The starting design is an antibody Fv set against a largely helical, acidic face of a carrier domain-containing protein from Gammaproteobacteria. Every structure and every effect on binding described here comes from computation, not measurement.

Target sequence: MDKSRVIDILKRIIAEDLDLNIGYDQIDDAASFLEDGLALDSISMAEFINLLEGRFQIRILDEDLETATFCSLDSVAALVQARMAERACEVEA

Starting design: VH: EVKLVESGGGLVKPGGSLKLSCAASGFTSNVRLMSWIRQTPEKRLEWVATITNKGTLIYYPDSVKGRFTISKDNARNTLYLQMSSLRSGDTALYYCTRVYKNPVLTRVWGQGTTVTVSS VL: DVLMTQTPLSLPVSLGDQASISCRSSQSLQNPILGAELEWYLQKPGQSPKLLIYKISNRFSGVPDRFSGSGSGTDFTLKISRVEAEDLGVYYCFQFYRRPETFGSGTKLEIK

The predicted pose of the binder on its target:
Amino acid sequence: MDKSRVIDILKRIIAEDLDLNIGYDQIDDAASFLEDGLALDSISMAEFINLLEGRFQIRILDEDLETATFCSLDSVAALVQARMAERACEVEA
Amino acid sequence: EVKLVESGGGLVKPGGSLKLSCAASGFTSNVRLMSWIRQTPEKRLEWVATITNKGTLIYYPDSVKGRFTISKDNARNTLYLQMSSLRSGDTALYYCTRVYKNPVLTRVWGQGTTVTVSS
Amino acid sequence: DVLMTQTPLSLPVSLGDQASISCRSSQSLQNPILGAELEWYLQKPGQSPKLLIYKISNRFSGVPDRFSGSGSGTDFTLKISRVEAEDLGVYYCFQFYRRPETFGSGTKLEIK
């Protein structure tokens, strides 16, 4: 799955599922999840991670949860792609 | 101020069913999620169900998954727990809770309703 | 599941004593993304649990300053500097950092 499609799905989760009162078109690819951007609280962040794990059939580990990754939607999408690629290799091996 | 009042508890035989209700009054904005938490006769607290405010994420522990269903009616400001295939281990005081942000995340608890599962 | 181990299970005290309650989790409850979602509750007889401390160390509104929370990672402590009669009851630590949310087994604070 290419990155733009991952970003589309992540934006839909943010706009539709997290009760943040923000529209799809208001979400920039560079949007931070942190205090300088969307500022998700701990419950909304946990919901976001749970939903993306289900949508992409991946697992996000605690060591994946880094400020450098969650400072932009683009970085989160790259993490998702990496985890999808790892699952594909594991199935083939 | 949020006030939560549970109802629907009672005595039921193993294998039976009950539906719990929780009416909320007072301040109702900024709700993040709603949960049922039960307290066993041994005074252990156990989480049993969560529904997010939008209803898009619902989850349960394995101990009740497939037997319990959480739902809500936003128009009536009411949370439900449908319990089926009840076991003696489900005997507990069932609390309704809500988590909201004002300005920090805060869990509000009801007074509880007692479910007793006995032959 | 995150296992929450409380010690002691029973803590007999005299009024005015200092009390200390420990909570240990089976995995870290702190992360810059998920936060630090460890709470302490007091349940007095006949009442629902009431929040004392949120995010490890922050006193909830109206909680006396004789209560303090501390800790990091997997080890957390609730301290009461001078126990009063109104402090008696069962204390629970609680995490909602990871699904499923889990409680410690409780610590009964009681008079010797």

Numbering runs sequentially along each chain. The target's Ile43 sits among heavy-chain Arg32, Leu33, Val99 and Leu105 and light-chain Phe96. Light-chain Ile33 and Leu34 cover a greasy patch around the target's Met45 and Leu65, while heavy-chain CDR-H2 lies along target Asp17, Asp19 and Glu47. Salt bridges join heavy-chain Arg32 to target Asp41 and light-chain Arg98 to target Asp62. This design is the first incumbent, the best so far, on which the next step builds.

## Step 1: Three CDRs

Heavy-chain T52S with light-chain F96D+R98K: predicted binding is down against the incumbent. Lys98 keeps the salt bridge to target Asp62, but Ser52 only grazes target Glu47, and Asp96 gives up the ring's contact with target Ile43. A carboxylate is a poor partner for a hydrocarbon side chain, though the three substitutions cannot be judged separately.

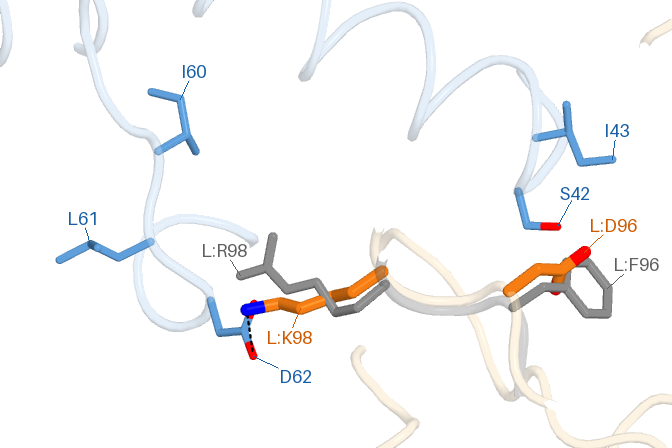
Light-chain R98K and F96D near target Ile43 and Asp62, with old side chains gray, new ones orange and target residues blue. The close-ups each come from a single predicted structure, whose polar contacts are dashed; the text goes by what most predictions agree on, which may be fewer bonds.

## Step 2: Positions 32, 52 and 33

Heavy-chain R32T+T52Y with light-chain I33R is a large predicted regression. No reliable bound arrangement emerges, so only the original contacts offer clues. Threonine cannot replace the salt bridge to target Asp41, tyrosine adds bulk beside target Glu47, and arginine brings charge to the patch around target Met45 and Phe70. Any of these could be responsible.

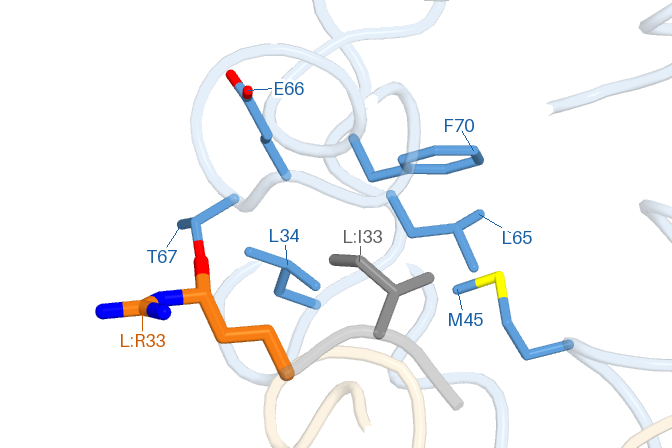
Light-chain I33R beside target Met45, Leu65 and Phe70.

## Step 3: Serine at heavy-chain 56

Provided heavy-chain T56S is present, the hold on the target is expected to tighten. Threonine simply rests against target Asp17; serine also hydrogen-bonds to that residue's backbone and touches target Leu51. Hydrogen bonds appear from heavy-chain Thr52 to target Glu47 and from light-chain Arg99 to target Asn50. In this setting, shedding a methyl group may let the hydroxyl settle better. The variant becomes the incumbent.

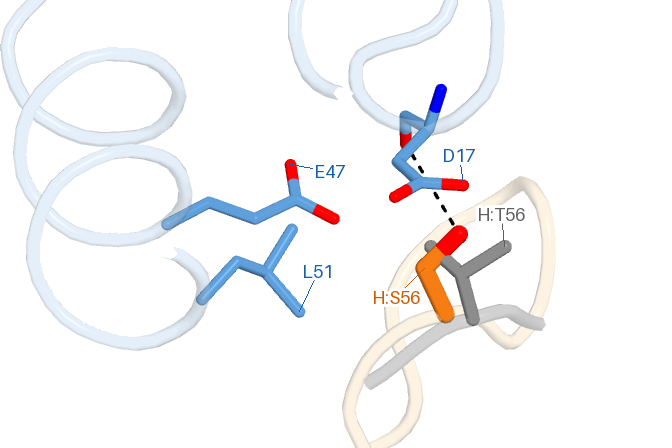
Heavy-chain T56S with target Asp17, Glu47 and Leu51.

## Step 4: Light-chain 31

The prediction is that light-chain N31V leaves binding essentially unchanged. Valine leans on target Leu65 as asparagine does, so extra hydrophobicity here seems to buy little. Asn31 stays.

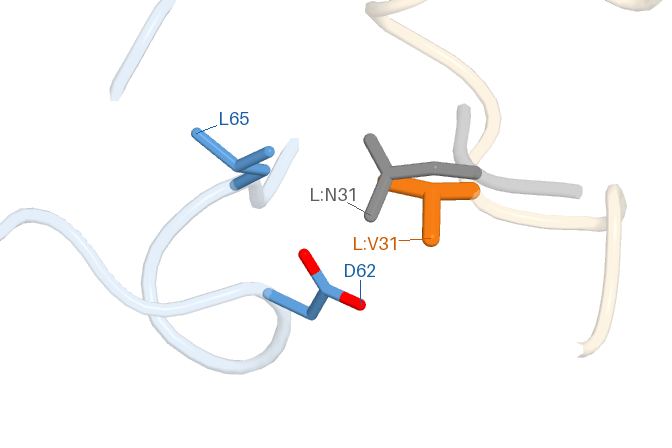
Light-chain N31V near target Asp62 and Leu65.

## Step 5: Glycine at heavy-chain 56

As a variant of the incumbent, heavy-chain S56G is a weaker binder in the model. Glycine keeps neither the hydrogen bond to target Asp17 nor the contact with target Leu51. Smallness alone is evidently not enough, and Ser56 stays.

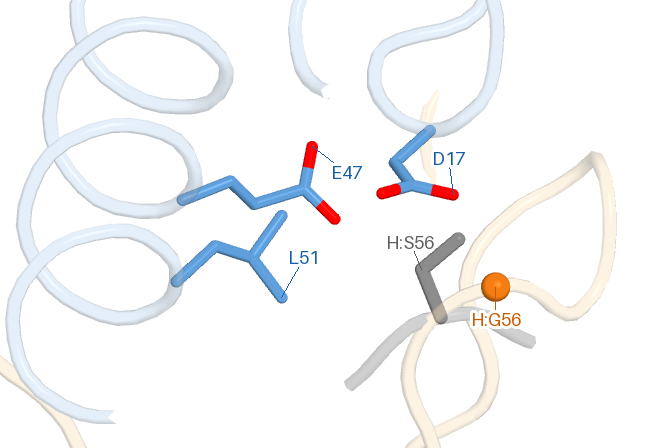
Heavy-chain S56G with target Asp17, Glu47 and Leu51.

## Step 6: Two lysines and a glycine

Heavy-chain R32K+L57G with light-chain N31K: computed binding falls. Lys32 preserves the salt bridge to target Asp41 and hydrogen-bonds to target Ser44. Gly57, however, loses leucine's cover over target Glu47 and Asn50, and Lys31 shifts from target Leu65 to Asp62. Heavy-chain Tyr59 picks up a hydrogen bond to target Glu47 as Thr52 loses its own. Thinner packing is a plausible cause, although no substitution is isolated.

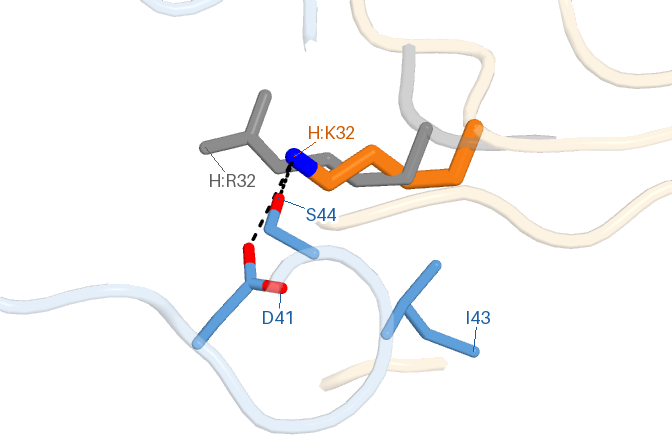
Heavy-chain R32K with target Asp41, Ile43 and Ser44.

## Step 7: Heavy-chain 56 and 99

Heavy-chain S56K+V99Y marks a steep predicted regression from the incumbent. The model finds no dependable placement for the binder. Both substitutions enlarge compact residues, one against target Asp17 and the other against target Ile43, so crowding is a reasonable suspicion, even where lysine's charge might suit the acidic surroundings.

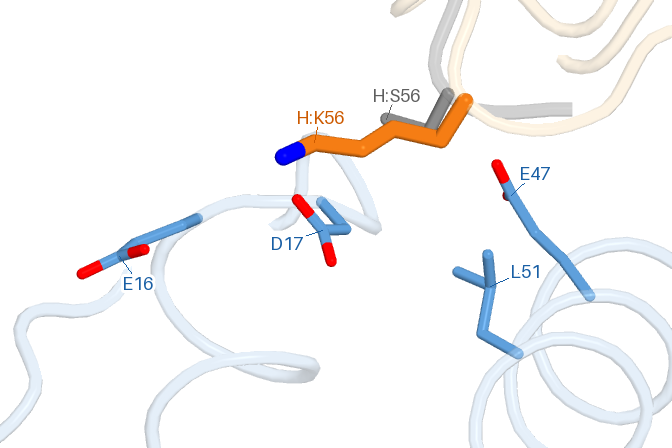
Heavy-chain S56K, laid onto the earlier design's pose, near target Glu16, Asp17, Glu47 and Leu51.

## Step 8: Valine and leucine

With heavy-chain T52V and light-chain I33L present, the hold is expected to loosen sharply. Valine matches threonine's shape but cannot hydrogen-bond to target Glu47. Leu33 keeps most of the patch but misses target Thr67. Light-chain Arg99 also leaves target Asn50, and a new salt bridge from heavy-chain Lys54 to target Asp19 does not rescue the design. Conservative substitutions can be costly together, perhaps because both hydroxyl and branching matter.

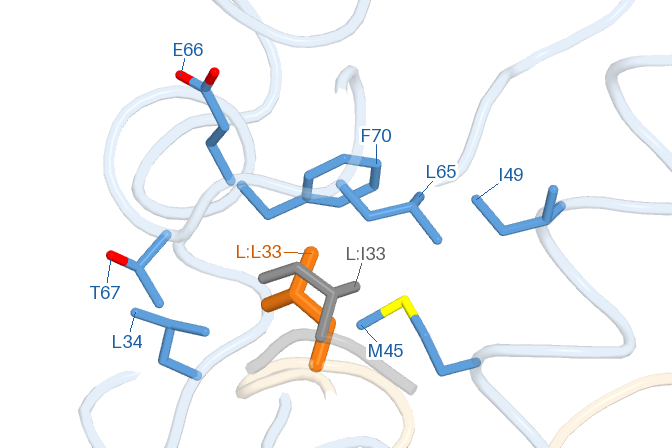
Light-chain I33L among target Met45, Leu65, Thr67 and Phe70.

## Step 9: Two leucines

The forecast is that heavy-chain L105Q with light-chain L34F greatly weakens binding. Gln105 loses target Ile43 and only brushes Asp41, while Phe34 trades target Ala46 and Leu65 for Ser42. Heavy-chain Val99 also parts from target Ile43, although heavy-chain Lys101 gains a salt bridge to target Asp19. The new charge pair apparently cannot repay the lost hydrophobic contact.

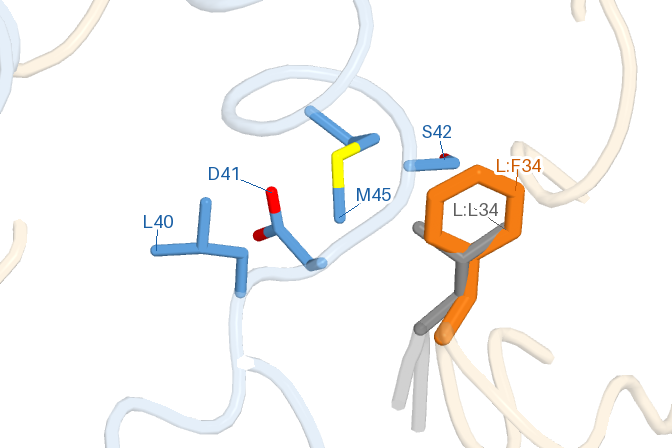
Light-chain L34F near target Asp41, Ser42 and Met45, with the old binder laid onto the new pose.

## Step 10: The periphery

Heavy-chain V31I with light-chain G35Q+P100S is predicted to be a stronger binder than the incumbent. Direct contacts do not explain this: Ile31 skims target Asp19 as valine does, Gln35 skims target Ser42, and position 100 stays clear of the target. Elsewhere, heavy-chain Leu57 reaches target Leu51, light-chain Phe96 reaches target Ala46, and light-chain Asn31 hydrogen-bonds to the backbone of target Asp62. Replacing glycine and proline may reshape the loops. All three substitutions are carried forward.

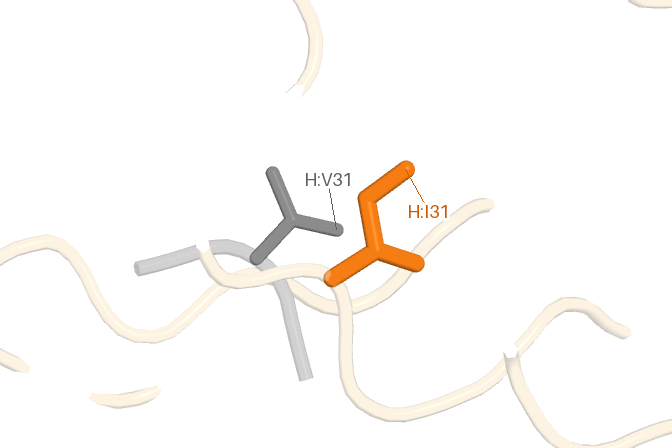
Heavy-chain V31I, with no target residue close enough to be drawn.

## Step 11: Heavy-chain 56 and light-chain 96

Heavy-chain S56T with light-chain F96Y: predicted binding is up. In the incumbent, Ser56 now touches only target Leu51; the restored threonine meets target Asp17 and hydrogen-bonds to target Glu47. Tyr96 keeps target Ile43 but loses Ala46. Set beside step 3, this suggests that the preferred small hydroxyl residue depends on its surroundings. Both substitutions enter the incumbent.

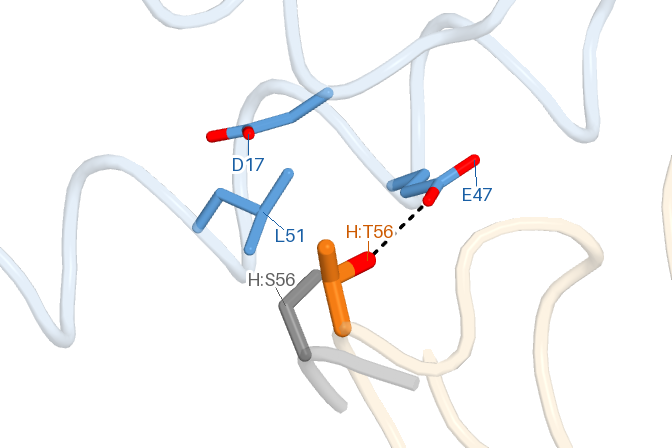
Heavy-chain S56T with target Asp17, Glu47 and Leu51.

## Step 12: Heavy-chain 57

Heavy-chain L57I registers as a predicted regression. Isoleucine meets the same target residues, Glu47, Asn50 and Leu51, but nearby heavy-chain Tyr59 loses its hydrogen bond to target Asn50. Branching closer to the backbone may disturb the local fit, and Leu57 stays.

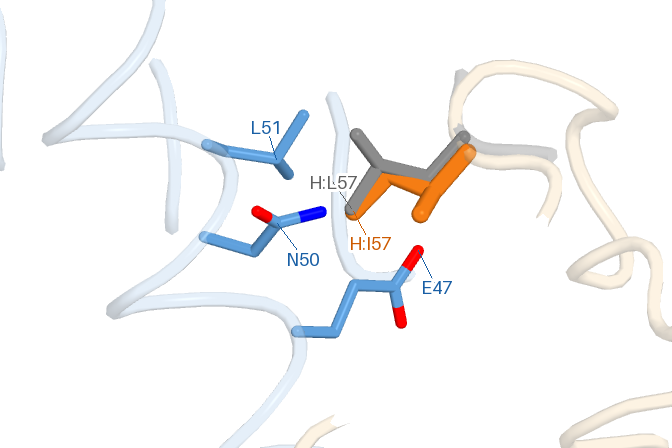
Heavy-chain L57I against target Glu47, Asn50 and Leu51.

## Step 13: Both position 32s and light-chain 96

Given heavy-chain R32N and light-chain P32Y+Y96V, the modelled hold loosens greatly. Asn32 forfeits the salt bridge to target Asp41 and the hydrogen bond to target Ser44, and Val96 no longer reaches target Ile43. Tyr32 gains contact with target Thr67, but that seems small compensation for shortening two side chains at the center of the site.

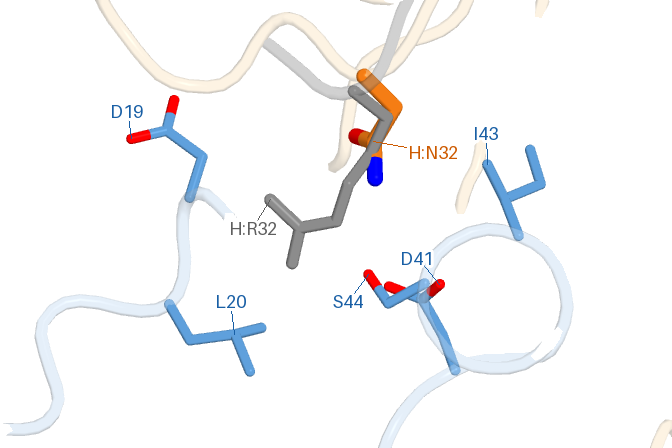
Heavy-chain R32N near target Asp41, Ile43 and Ser44.

## Step 14: Light-chain 96

The expectation is that light-chain Y96F leaves binding about the same. Phenylalanine keeps target Ile43 and regains Ala46. The hydroxyl appears dispensable, which points to heavy-chain Thr56 as the likelier source of the gain in step 11. The incumbent retains Tyr96.

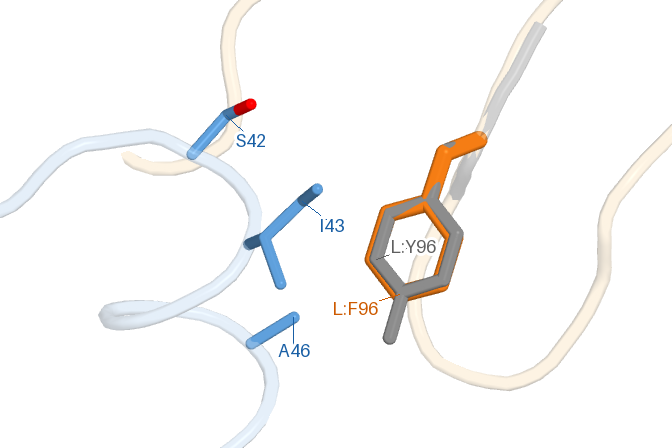
Light-chain Y96F with target Ser42, Ile43 and Ala46.

## Step 15: Lysine, phenylalanine and glutamate

Heavy-chain R32K with light-chain L34F+Q35E is computed to be a weaker binder. Lys32 reproduces most of arginine's contacts, and this time Phe34 keeps leucine's partners while adding target Ser42. Light-chain Glu35 makes a backbone hydrogen bond to target Ser42 but lies close to the target's own Glu35. Repulsion may contribute, as may the loss of hydrogen bonds from heavy-chain Tyr59 and light-chain Asn31. The incumbent stands.

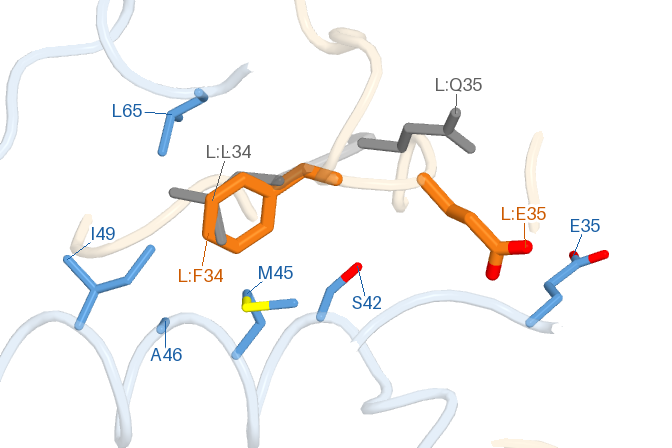
Light-chain L34F and Q35E near target Glu35, Ser42, Met45 and Leu65.

## What the target asks of a binder

The best design overall is that of step 11, predicted to bind far better than the start, with a confidently modelled interface. It carries heavy-chain V31I and light-chain G35Q+F96Y+P100S.

Final design: VH: EVKLVESGGGLVKPGGSLKLSCAASGFTSNIRLMSWIRQTPEKRLEWVATITNKGTLIYYPDSVKGRFTISKDNARNTLYLQMSSLRSGDTALYYCTRVYKNPVLTRVWGQGTTVTVSS VL: DVLMTQTPLSLPVSLGDQASISCRSSQSLQNPILQAELEWYLQKPGQSPKLLIYKISNRFSGVPDRFSGSGSGTDFTLKISRVEAEDLGVYYCFQYYRRSETFGSGTKLEIK

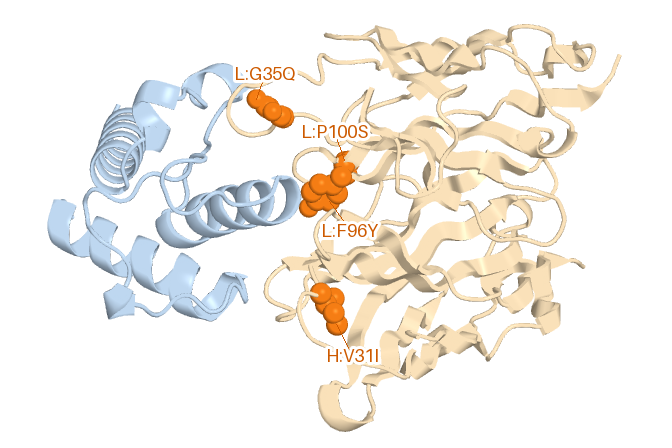
The whole final complex, with the target pale blue, the binder pale orange and side chains that differ from the start as orange spheres.

The predictions favor hydrophobic cover in two places. Target Ile43 is enclosed by heavy-chain Leu33, Val99 and Leu105 and an aromatic ring, phenylalanine or tyrosine, at light-chain 96. The patch around target Met45 and Leu65 is best served by light-chain Ile33 and Leu34.

Around these, they favor long basic side chains: heavy-chain Arg32 for target Asp41, and light-chain Arg98 and Arg99 for target Asp62 and Glu53. Lysine can form the bridges at heavy-chain 32 and light-chain 98, but appears only in designs that fare worse. Near target Asp17, Glu47 and Asn50, the preference is for heavy-chain Thr52, a small hydroxyl residue at 56, and Leu57 beside Tyr59.

The predictions argue against removing the side chain at heavy-chain 56 or branching it differently at 57. With less certainty, since these substitutions come in groups, they also discourage polar replacements in the hydrophobic contacts, added bulk at compact positions, loss of the positive charge facing target Asp41, and an acid near target Glu35.